User: What surface of the target, a flavin reductase from Micromonospora, does this nanobody cover?

Target: MAALDDRMGGEHLPRRPQWDCLACGREWPCDPARVRLAEAYGDSRINLAMYVGSLLFVATAELSDADPAELHERFIAWTR

Starting nanobody: EVQLVESGGGLVQAGGSLRLSCVASGITLGDEILAWYRQPPGNERDWVATIWYKLVIYADSVKGRFTVSRDNAKNTLYLQMNSLEPEDTATYYCWDFFKMIWGQGTLVTVSS

Expert: It covers a largely helical, hydrophobic patch running from the target's Met50 to Ile76. Structures and outcomes here are all computed, with no assay behind them. Numbering is sequential along each chain, not by an antibody scheme.

User: In the first round, do the binder mutations I51M, I57T and F97N make it stick better?

Expert: No, predicted binding is far worse. The binder's Phe97, in CDR3, lies against target Leu56, Thr60, Pro68 and Leu71, with a backbone hydrogen bond to His72. In CDR2, Ile57 touches target Phe57, while Ile51 only grazes it. The variant has no reliable pose. Polar replacements plausibly suit this greasy surface poorly, but no mutation is isolated.

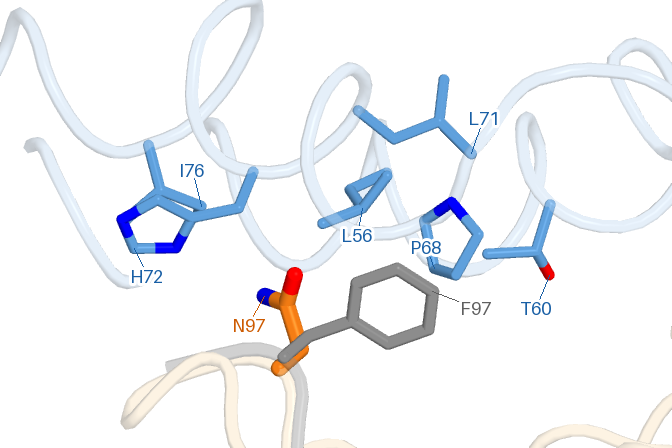
F97N overlaid on the earlier pose near target Leu56, Thr60, Pro68 and Leu71, with the old side chain gray, the new orange and the target blue. These views use one predicted model apiece and draw its polar contacts as dashes; only those that persist from model to model count as bonds in the text.

User: Do T50I, L55I and F98Y sacrifice binding strength?

Expert: Yes, a great deal is predicted to go. The binder's Thr50 touches target Phe57 and hydrogen-bonds to Thr60, Leu55 rests on target Phe57, and Phe98 meets target Ile76. Isoleucine lacks threonine's hydroxyl, which may matter, but the variant cannot be placed with confidence.

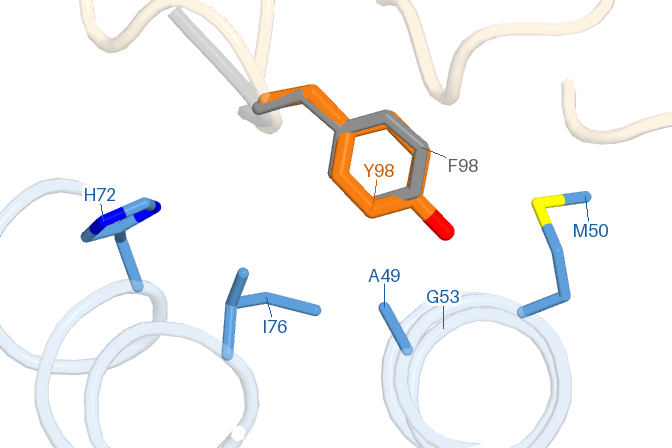
F98Y overlaid on the earlier pose near target Met50, Gly53 and Ile76.

User: True or false: W52H, L55W and V56W change binding very little.

Expert: False; predicted binding deteriorates sharply. The binder's Trp52 spans target Met50, Ser54 and Phe57, and Val56 only brushes that phenylalanine. Histidine is more polar and the new tryptophans could crowd the site, though without a dependable pose that is conjecture.

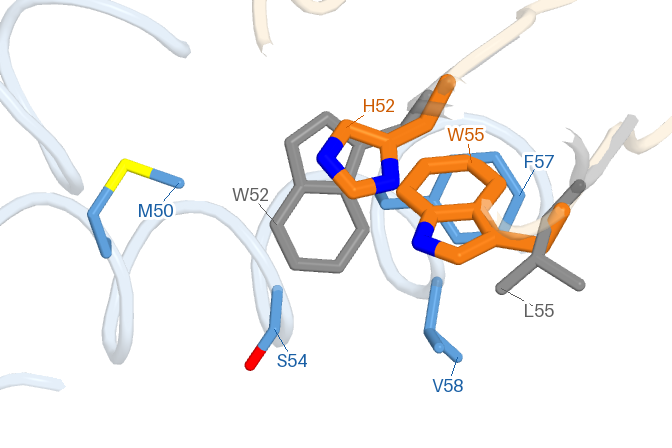
W52H and L55W overlaid on the earlier pose near target Met50, Ser54 and Phe57.

User: Would T50I, I51R and F97M strengthen the grip?

Expert: No, the modelled grip is far weaker. The binder loses Thr50's hydroxyl and Phe97's ring, both beside target Thr60, and gains a charge near target Phe57. Any could contribute, and the new contacts are uncertain.

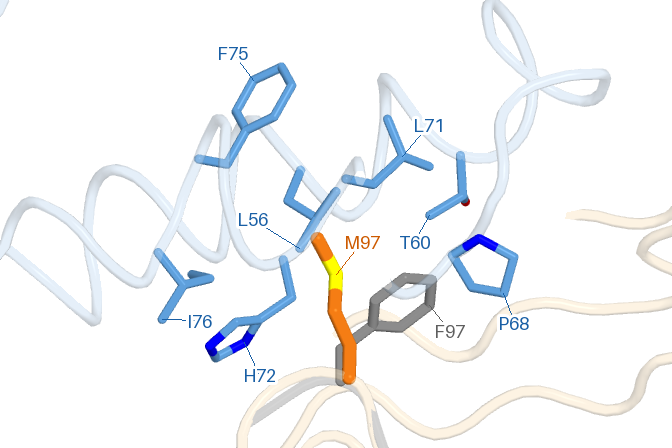
F97M overlaid on the earlier pose near target Leu56, Thr60, Pro68 and Leu71.

User: Do T50D, I51L and L55D make the binder stick better?

Expert: No, predicted binding is much worse, with no trustworthy pose. Both aspartates replace residues touching target Phe57, where burying negative charge is probably costly.

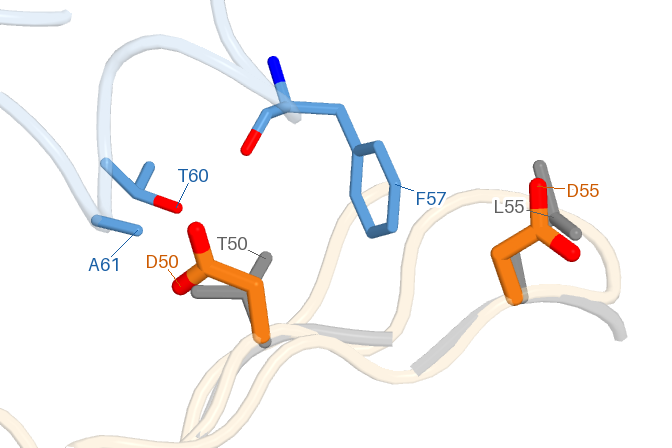
T50D and L55D overlaid on the earlier pose near target Phe57 and Thr60.

User: Does Y53L sacrifice binding strength?

Expert: No, predicted strength is about preserved. The binder's Tyr53, in CDR2, touches target Met50, while leucine makes no lasting contact. That ring seems dispensable, but the starting sequence remains the best design so far.

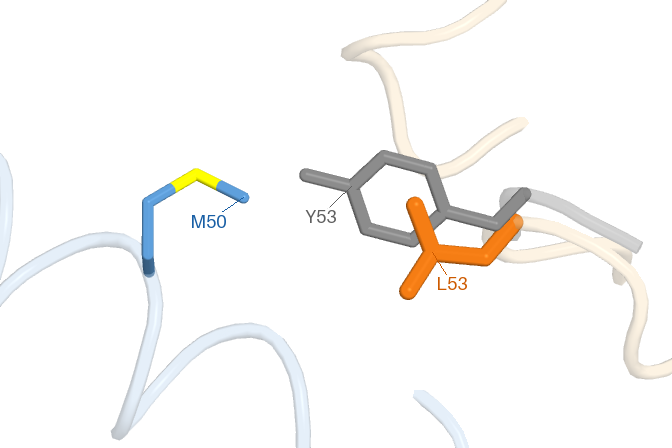
Y53L beside target Met50.

User: True or false: L55N changes binding very little.

Expert: False; computed binding falls steeply. The binder's Leu55 covers part of target Phe57, and with asparagine no convincing pose emerges. As this mutation comes alone, it suggests the ring needs a hydrophobic neighbour here.

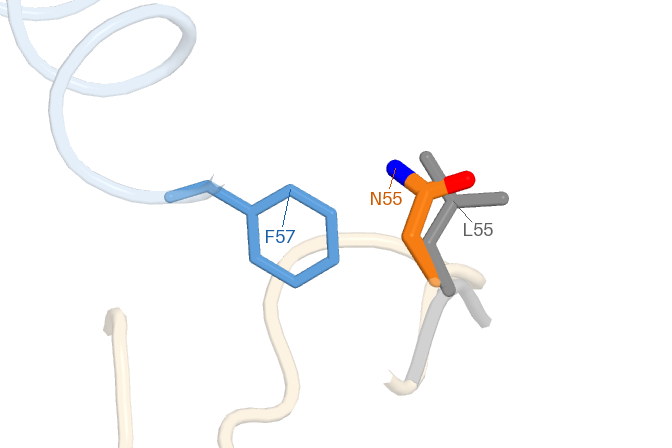
L55N overlaid on the earlier pose beside target Phe57.

User: Would T50Y, W52Q and F98W strengthen the grip?

Expert: No, it is predicted to weaken greatly. Glutamine removes the binder's aromatic cover over target Met50, Ser54 and Phe57, while the other mutations add bulk by target Thr60 and Ile76. The pose is too uncertain to separate these effects.

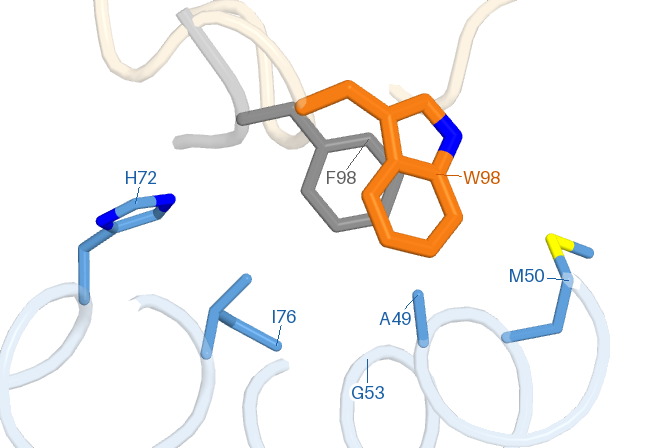
F98W near target Met50, Gly53 and Ile76.

User: Does F98L make the binder stick better?

Expert: No, predicted binding is worse. Leucine still reaches target Ile76, as phenylalanine does, so the contacts alone don't explain it. A flat ring may fill the space better.

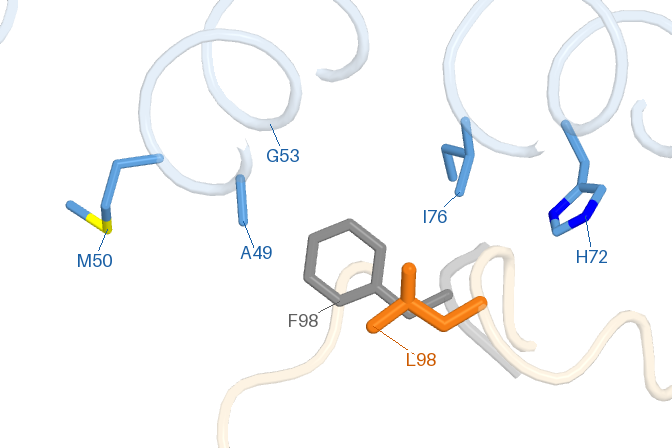
F98L near target Gly53, His72 and Ile76.

User: Do T50L, I51Y and M100Q sacrifice binding strength?

Expert: Yes, heavily, in the prediction. The binder's Met100, in CDR3, lies against target Ala69 and His72. It turns polar, position 51 grows, and Thr50's hydroxyl disappears. With no credible pose, the cause stays open.

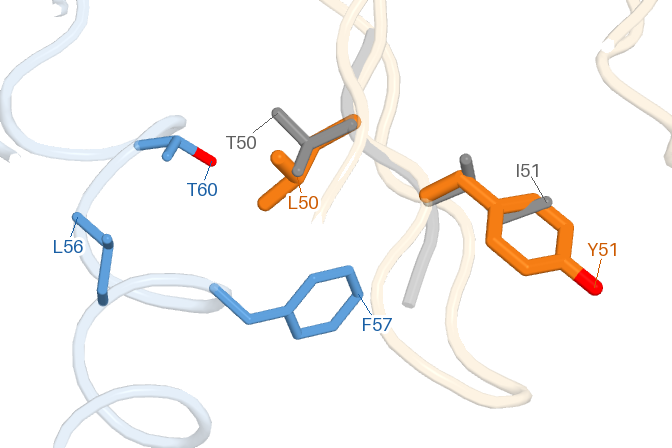
T50L and I51Y overlaid on the earlier pose near target Leu56, Phe57 and Thr60.

User: True or false: W52F changes binding very little.

Expert: False; predicted binding improves. Phenylalanine keeps tryptophan's contacts with target Met50, Ser54 and Phe57, and the binder's Phe98 now also meets target Gly53. The smaller ring may let the surfaces settle closer. This becomes the best design so far, and W52F carries forward.

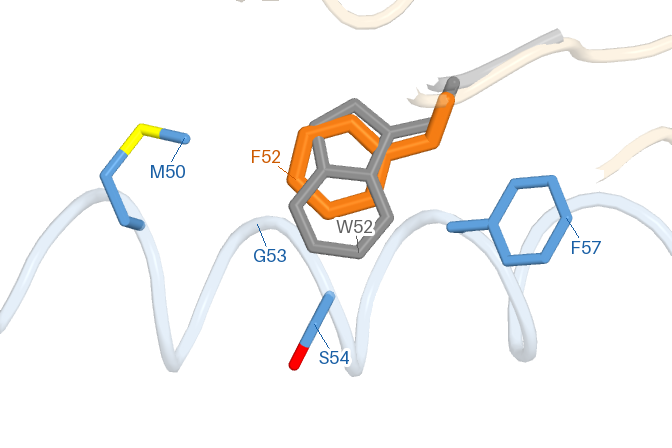
W52F near target Met50, Gly53, Ser54 and Phe57.

User: Would adding F97L strengthen the grip?

Expert: No, the modelled grip is far weaker, and the pose becomes unreliable. Leucine is hydrophobic too, so the hollow formed by target Leu56, Thr60, Pro68 and Leu71 apparently needs phenylalanine's size or shape. That fits the earlier variants carrying asparagine or methionine here.

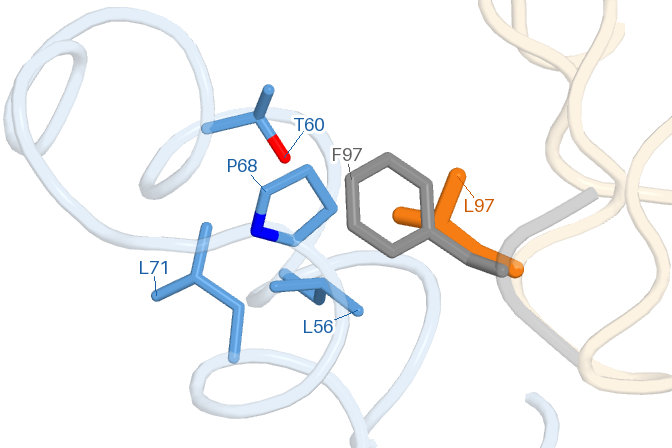
F97L near target Leu56, Thr60, Pro68 and Leu71.

User: Does F98Y, without its earlier companions, make the binder stick better?

Expert: No, predicted binding is worse than in the best design so far. The binder's Phe98 now touches target Met50, Gly53 and Ile76. Tyrosine keeps only Ile76, although the binder's Ile33 gains target Leu56. The added hydroxyl probably disturbs a close, nonpolar fit.

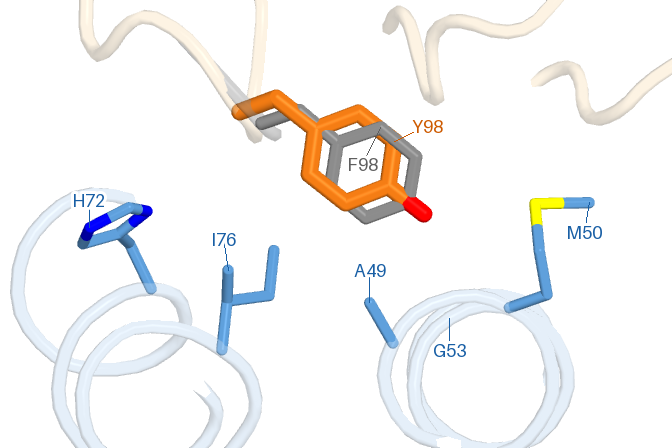
F98Y near target Met50, Gly53 and Ile76.

User: Do G30K, V56T and I57L sacrifice binding strength?

Expert: No, predicted strength improves. The binder's Leu57 keeps isoleucine's contact with target Phe57 and extends to Val58 and Ala61. Position 30, in CDR1, has no lasting contact before or after, and position 56 still just grazes target Phe57. Leucine's reach is a plausible cause, though not isolated. All three carry forward into the new best design so far.

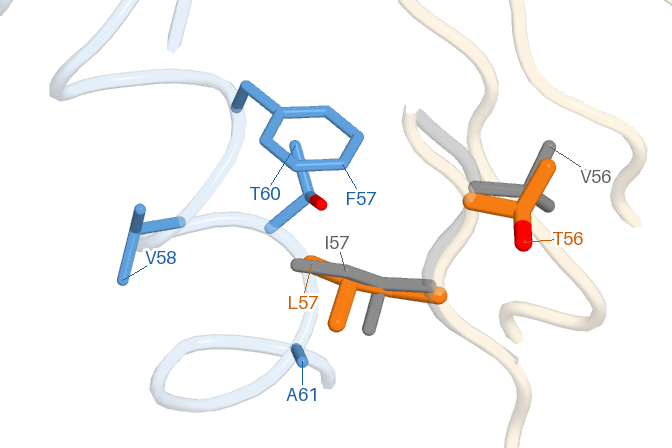
I57L and V56T near target Phe57, Val58 and Ala61.

User: True or false: I33L, Y53L and M100K change binding very little.

Expert: False; computed binding improves. The binder's Lys100 retains methionine's contacts with target Ala69 and His72 and adds a salt bridge to Glu73. In CDR1, Leu33 extends from target Gly53 to Leu56 and Phe57. Leu53 this time keeps the contact with target Met50. Elsewhere, the binder's Phe52 gains target Gly53, while its Leu57 loses target Ala61. Charge pairing and fuller packing could both help, and all three mutations join the best design so far.

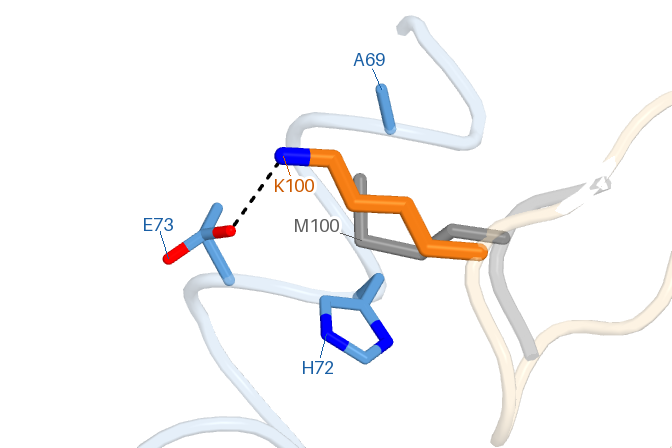
M100K near target Ala69, His72 and Glu73.

User: Would L53I, W95I and F98T strengthen the grip?

Expert: No, the predicted grip weakens greatly. The binder's Ile53 only skims target Met50. Replacing Trp95 in CDR3 keeps target Pro68 but loses Ala69. Thr98 merely brushes target His72 and Ile76, giving up phenylalanine's close fit. The pose shifts, and the binder's framework Trp102 leaves target Pro68. Shrinking the two aromatics probably removes support, though neither is isolated.

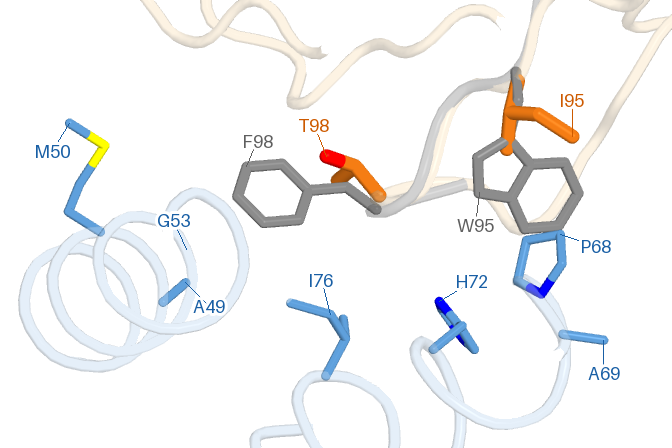
F98T and W95I near target Met50, Pro68, Ala69 and Ile76.

User: Which design is best overall, and what does this target want?

Expert: The best carries G30K, I33L, W52F, Y53L, V56T, I57L and M100K. Its predicted binding is far better than the start's, with a confidently modelled interface.

Final nanobody: EVQLVESGGGLVQAGGSLRLSCVASGITLKDELLAWYRQPPGNERDWVATIFLKLTLYADSVKGRFTVSRDNAKNTLYLQMNSLEPEDTATYYCWDFFKKIWGQGTLVTVSS

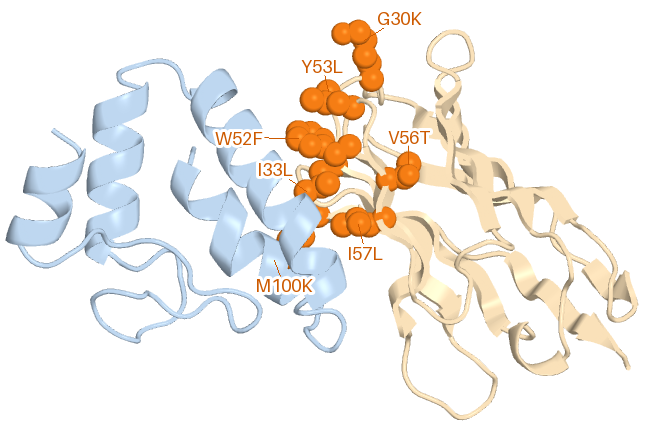
The final complex, with the target pale blue, the binder pale orange and side chains that differ from the start as orange spheres.

The predictions favor close hydrophobic packing. On the binder, that means phenylalanine at 97 against target Leu56, Thr60, Pro68 and Leu71, at 98 by target Met50, Gly53 and Ile76, and at 52 across target Met50 to Phe57. Leu55 should keep covering target Phe57. Leucines at 33 and 57 beside that ring, and Lys100 paired with target Glu73, also look favorable, though they come only in groups. Position 53 accepts tyrosine or leucine.

The binder's Tyr37, Trp95 and Trp102 surround target Pro68, and its Trp47 covers target Thr60, Ala61 and Ser64, but none is tested alone. Keeping Thr50 and its hydrogen bond to target Thr60 seems prudent, although it is only replaced alongside other mutations. The predictions argue against a polar side chain at binder position 55, leucine at 97 or 98, and tyrosine at 98.